The target is a DUF4242 domain-containing protein from Mycobacterium.

Target sequence: MPNGERARSRYLAEWYTPRLSVQRIGDIAERLRRTLAAMPGEPNAPQLLYAVEVPRDAYAFGVFAADSPEVVLHACQQAGLPADRVTAAVEAL

Starting minibinder: SVTLDGIEVIVFVVEEDGRIRRVPFIAIDPSGKEKASAFDVDLSDEEFREFALEEIEKLVREAQ

Folding the sequences together gives this model.
Amino acid sequence: MPNGERARSRYLAEWYTPRLSVQRIGDIAERLRRTLAAMPGEPNAPQLLYAVEVPRDAYAFGVFAADSPEVVLHACQQAGLPADRVTAAVEAL
Amino acid sequence: SVTLDGIEVIVFVVEEDGRIRRVPFIAIDPSGKEKASAFDVDLSDEEFREFALEEIEKLVREAQ
Repeated sequence: MPNGERARSRYLAEWYTPRLSVQRIGDIAERLRRTLAAMPGEPNAPQLLYAVEVPRDAYAFGVFAADSPEVVLHACQQAGLPADRVTAAVEAL
Repeated sequence: SVTLDGIEVIVFVVEEDGRIRRVPFIAIDPSGKEKASAFDVDLSDEEFREFALEEIEKLVREAQ
């Protein structure tokens, strides 16, 4: 019943330098949201749950609900922010 | 996620080669403000359990 209901799988996208302009890290969430809003109302479009910037380390991550990591990779590429890595997001606790 | 003293902490693990190598986290206070970062680590699942207990308590304490 409730335990059988699922949100889609979650994926963690990560961005490291030098592929990501450090001066533009602050725009990651905005660019991702804009790109996702421009995708037609596809039922399988990825949903951005969190976008987090860690400027001290030139690092950022985003958590997506999506059907596959490839969909997340594609959305990030469309946003002009190709992710350095996309893996299954495993929530601890 | 875990909520402790009104602070919600969401912790993820990223594995490489069978070991936990990164621990991204998000801490959200009652007003909805987020504090987030990631730990670079090299831990087994068992070592991670001890790490998580210590670090989550620290994160909550620092957020108060």

Every statement about binding comes from a prediction of the interface, so structures and outcomes alike are computed, not measured.

The first design carries A38→G and is predicted to bind more weakly than the starting binder, our initial reference. A38, in the binder's fourth strand, rests against the target's Y59, whereas the glycine version cannot be placed reliably on the target. Losing the methyl group probably both removes that contact and loosens the strand.

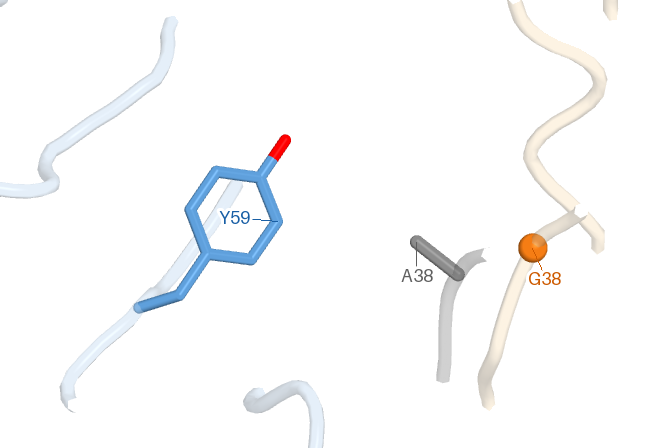
A38→G beside the target's Y59, with the old side chain in gray, the new in orange and the target in blue. In every panel, a dashed line is a polar contact in that particular model; a bond that most other predictions lack is treated as absent in the text.

F48→Q, in the binder's helix, is also expected to give a weaker binder. The phenylalanine lies against the target's A92, while glutamine finds no lasting partner. Contacts shift elsewhere, with the binder's V11 replacing its I56 against the target's L93, but this apparently does not make up for the ring.

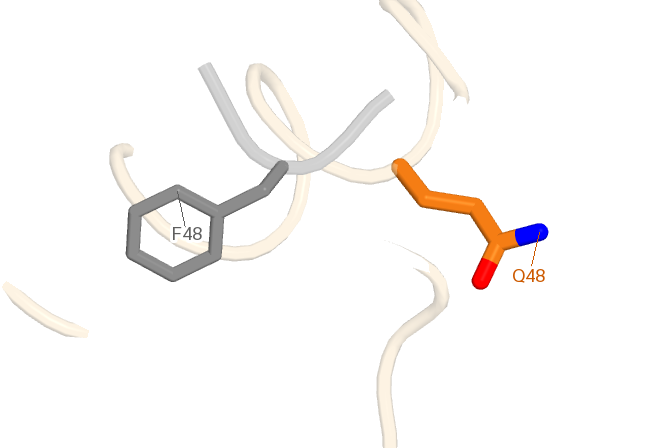
F48→Q, with the old binder superposed on the new pose.

With V14→M, in the second strand, predicted binding weakens. Valine only grazes the target's L12, E14, R85 and T87, and methionine settles against all of these except T87. The added contact brings no benefit, perhaps because the strand is better served by a compact, β-branched residue.

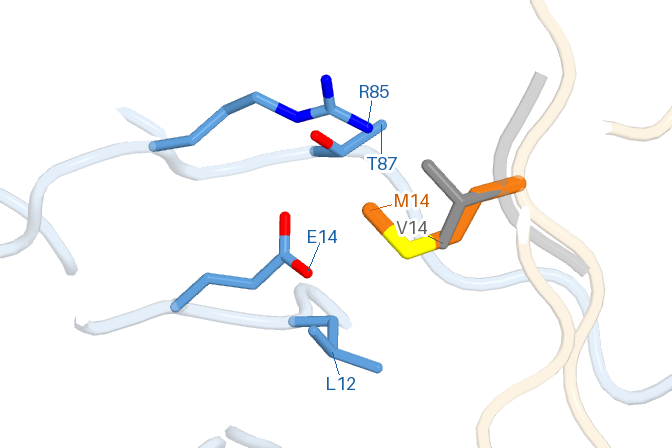
V14→M among the target's L12, E14, R85 and T87.

V14→Y is likewise predicted to bind more weakly than the reference. Tyrosine leans on the target's T87, while the binder's V2 and I56 both lose touch with the target's L93. A bulky ring here may shift the binder enough to disturb other parts of the interface.

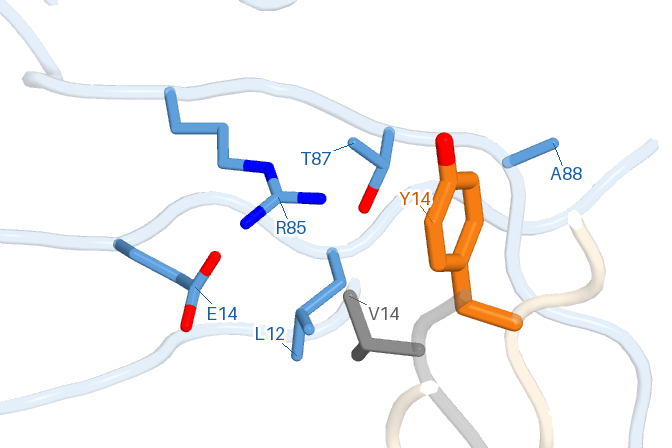
V14→Y with the target's L12, E14, R85, T87 and A88.

In the fourth strand, A36→Y yields a design expected to be a weaker binder. Alanine and tyrosine both meet the target's V52, so the contacts offer no clear explanation. The ring finds no new partner and may simply be awkward to accommodate.

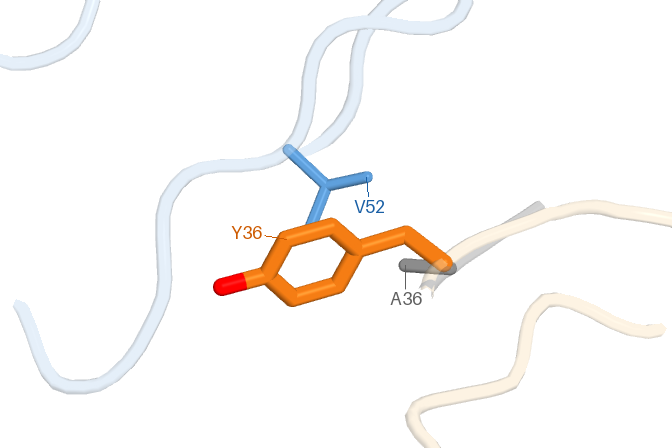
A36→Y next to the target's V52.

The I26→Q design is predicted to bind more weakly. From the third strand, isoleucine sits against the target's Y50 and F61; glutamine leaves both for the target's V52, and the binder's I10 also comes away from Y50. These aromatic rings seem to prefer a hydrocarbon neighbor to a polar amide.

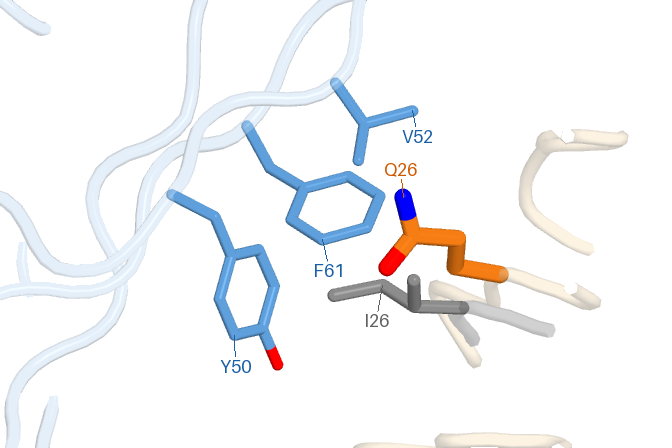
I26→Q with the target's Y50, V52 and F61.

F12→K is expected to make a far weaker binder. F12, in the second strand, nestles against the target's V63, A89 and E91, and with lysine no dependable binding mode emerges. Although E91 could offer an opposite charge, the likely cost of putting a charged group into this largely nonpolar spot is high.

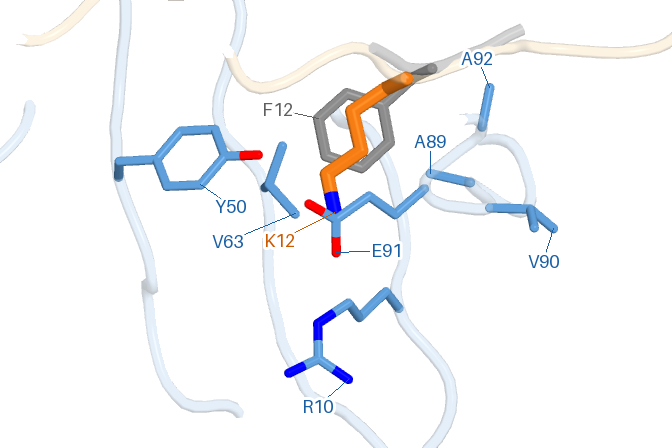
F12→K amid target residues including Y50, V63, A89 and E91.

Predicted binding is weaker with V14→F. Valine's light contact with the target around L12 and T87 gives way to a complex whose arrangement is uncertain. Methionine, tyrosine and phenylalanine all fall short of valine, suggesting that the position either lacks room or benefits from β-branching.

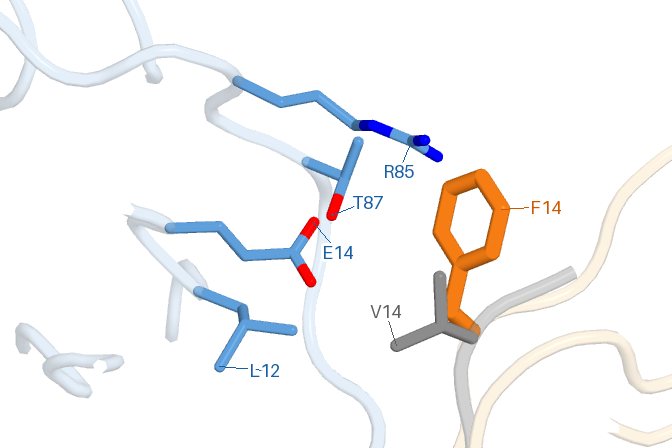
V14→F near the target's L12, E14, R85 and T87.

I10→S, in the second strand, is predicted to bind more tightly and becomes the reference. Isoleucine touches the target's Y50 and E91; serine stays against Y50 and adds a hydrogen bond to it. The binder's F12 now reaches Y50 too, and its V11 gains packing and a backbone hydrogen bond with the target's L93, although its E16 loses a salt bridge to the target's R85. The gain may owe as much to this resettling of the strand as to the hydroxyl itself.

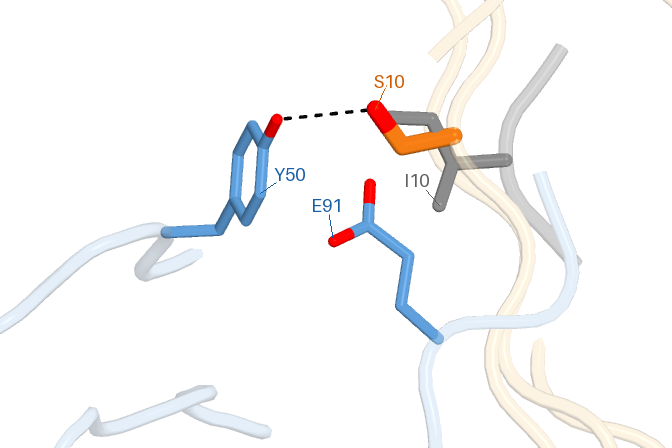
I10→S beside the target's Y50 and E91.

On this background, F12→W leaves predicted binding about the same and is not kept. The larger ring gives up the target's R10 but spreads onto its L12, F61 and A89. The binder's E16 recovers its salt bridge, while its S10 loses hold of the target's Y50 and its V11 loses the hydrogen bond to L93. Gains and losses plausibly cancel.

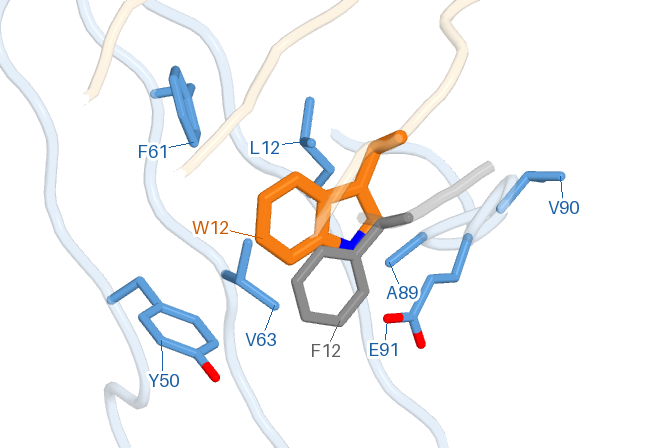
F12→W with target residues including L12, Y50, F61 and V63.

F25→L, in the third strand, is expected to give a stronger binder, and it joins S10 in the reference. Both side chains only brush the target's F61, and the backbone hydrogen bond from the binder's V11 to the target's L93 disappears. The contacts do not account for the improvement, which might arise within the binder's own fold.

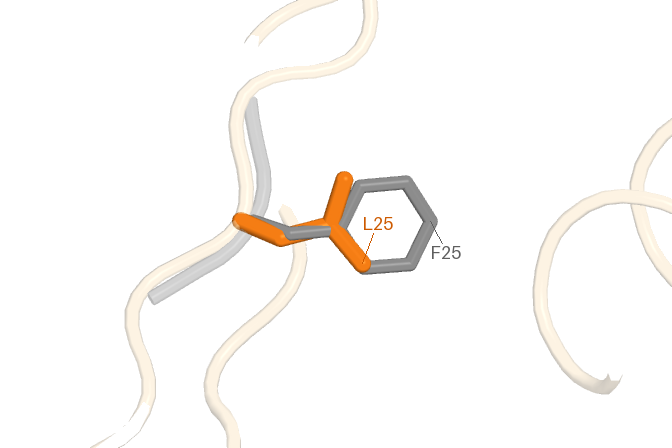
The F25→L substitution in the binder.

With I56→D in the helix, the design is predicted to bind far more weakly. Either residue makes only glancing contact with the target's L93, and the loss of contact between the binder's E34 and the target's V52 seems too small to explain the drop. Aspartate is charged and a poor helix former, so it may unsettle the binder itself.

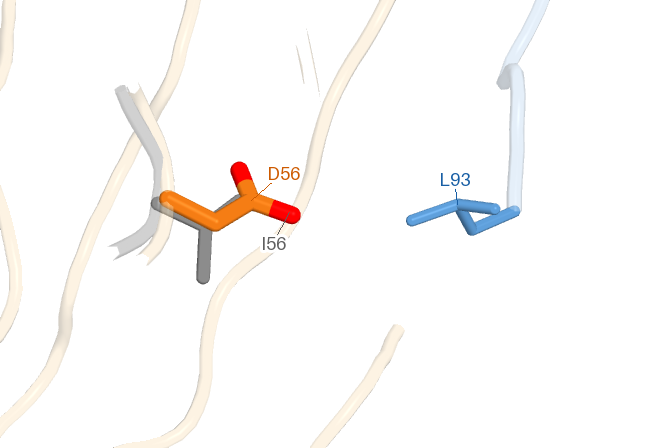
I56→D near the target's L93.

S10→F makes little difference to predicted binding, so serine stays. Phenylalanine still lies against the target's Y50 but lacks the hydrogen bond, and the binder's F12 loses contact with the target's R10. Aromatic packing may stand in for the polar interaction; neither a small side chain nor a hydroxyl appears essential here.

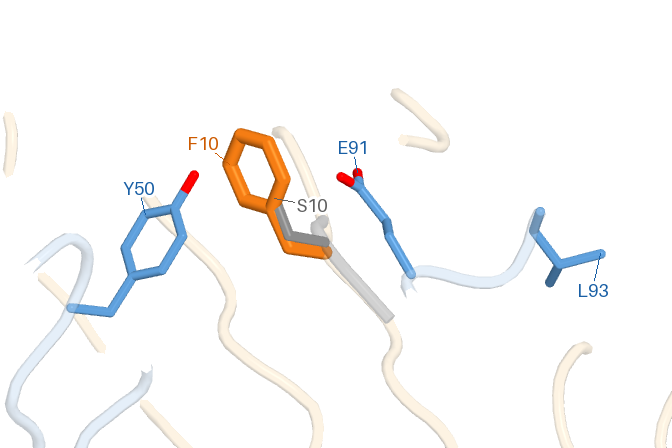
S10→F with the target's Y50, E91 and L93.

F12→W, now in the presence of L25, is again expected to bind about as tightly as the reference. Tryptophan keeps the phenylalanine's target partners, R10, Y50, V63, V90 and E91, and adds A89. The site seems to accept either aromatic without rewarding the extra surface, and F12 remains.

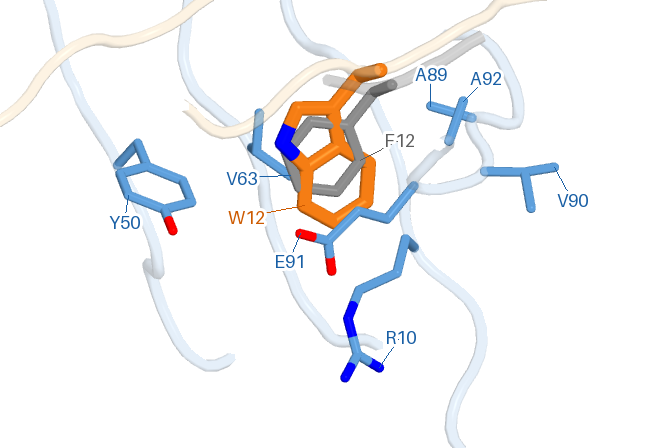
F12→W surrounded by target residues including R10, Y50, V63 and A89.

The P24→R design is predicted to bind more tightly and takes over as the reference. Like proline, this third-strand arginine lies on the target's L12 and F61, but it also forms a salt bridge with the target's E14 and a hydrogen bond with its Y59. The binder's R22 picks up a hydrogen bond to the target's T87. These gains apparently outweigh the nearby positive charge of the target's R85 and the loss of some contacts, including the backbone hydrogen bond from the binder's S1 to the target's L93. Removing proline from a strand may help as well.

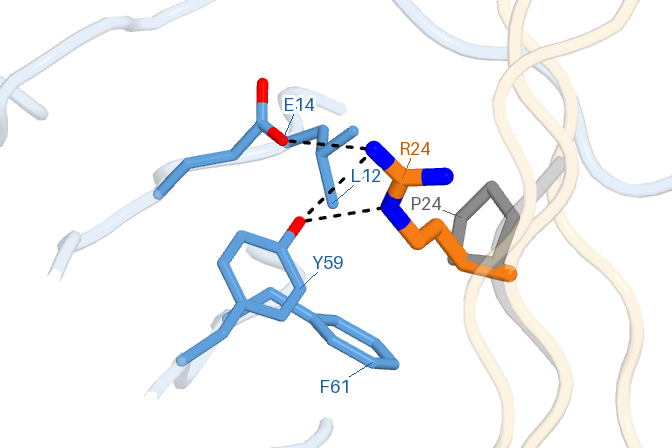
P24→R with the target's L12, E14, Y59 and F61.

R24→F is expected to produce a weaker binder than this new reference. The ring covers the target's L12, E14 and F61 but can form neither the salt bridge nor the hydrogen bond to Y59, and the binder's R22 loses its hydrogen bond to the target's T87. This suggests that arginine's polar tip contributes something packing alone cannot.

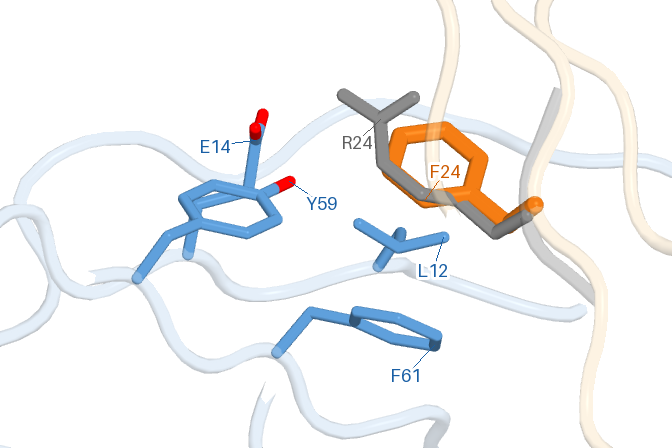
R24→F against the target's L12, E14, Y59 and F61.

Predicted binding is essentially unchanged by V2→D, in the first strand, and the reference stands. Valine scarcely reaches the target's L93 in this background, and aspartate has no consistent partner. The position seems peripheral enough to tolerate a charge.

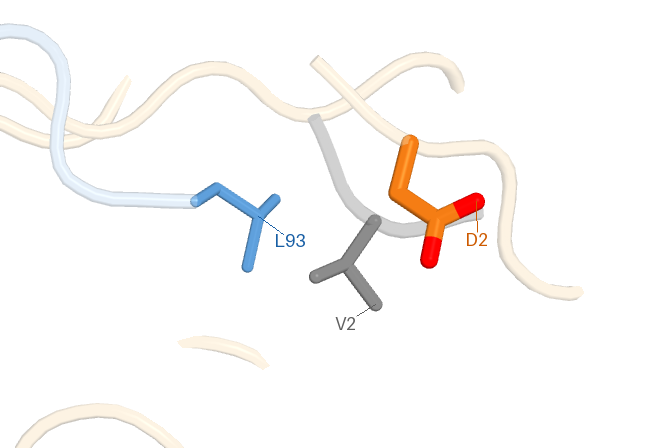
V2→D near the target's L93.

I56→M is expected to be neither a stronger nor a weaker binder and is not carried forward. Methionine makes fuller contact with the target's L93, and the backbone of the binder's S1 gains hydrogen bonds to the target's E91 and L93. Set beside the aspartate result, this suggests that staying nonpolar matters more here than reaching the target.

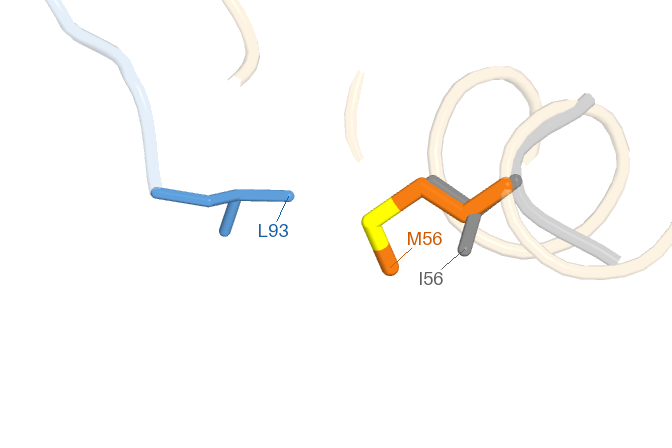
I56→M beside the target's L93.

F12→K, repeated on the current reference, is predicted to bind far more weakly. The ring had been lodged against the target's R10, Y50, V63 and E91, and without it the binder again has no well-defined placement. The accumulated substitutions evidently do not relieve the need for this anchor.

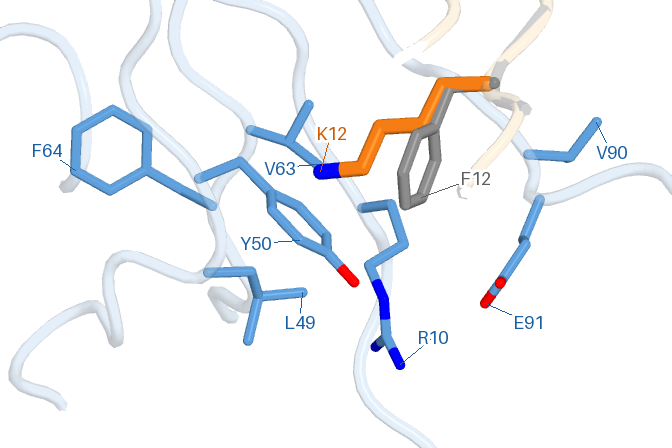
F12→K superposed on the earlier design's pose, with target residues including R10, Y50, V63 and E91.

The best design overall combines I10→S, F25→L and P24→R, and it is predicted to bind far more tightly than the starting binder, with a confidently modelled interface.

Final sequence: SVTLDGIEVSVFVVEEDGRIRRVRLIAIDPSGKEKASAFDVDLSDEEFREFALEEIEKLVREAQ

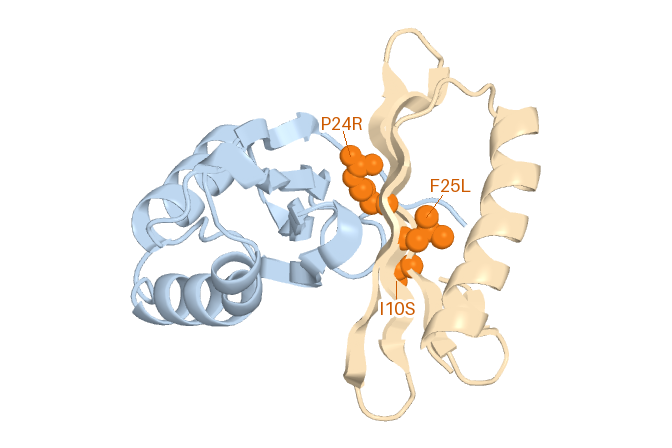
The whole final complex, with the target in pale blue, the binder in pale orange and the side chains that differ from the start as orange spheres.

The predictions favor a binder whose second strand pairs with the target's C-terminal segment, through backbone hydrogen bonds from binder V11 and V13 to target A92 and V90. Between them, binder position 12 wants an aromatic anchor, either phenylalanine or tryptophan. Serine and phenylalanine do comparably at position 10, against the target's Y50. Arginine is favored at 24, where it can lie across the target's L12 and F61 and reach its E14 and Y59, and leucine is preferred to phenylalanine at 25, for reasons the interface does not reveal.

Around these, the predictions favor keeping the nonpolar contacts: binder I26 on the target's Y50 and F61, F48 on its A92, and the alanines at 36 and 38 on its V52 and Y59. They argue most strongly against lysine at binder position 12 and aspartate at 56, and also against larger side chains at 14, tyrosine at 36, glutamine at 26 or 48, and glycine at 38.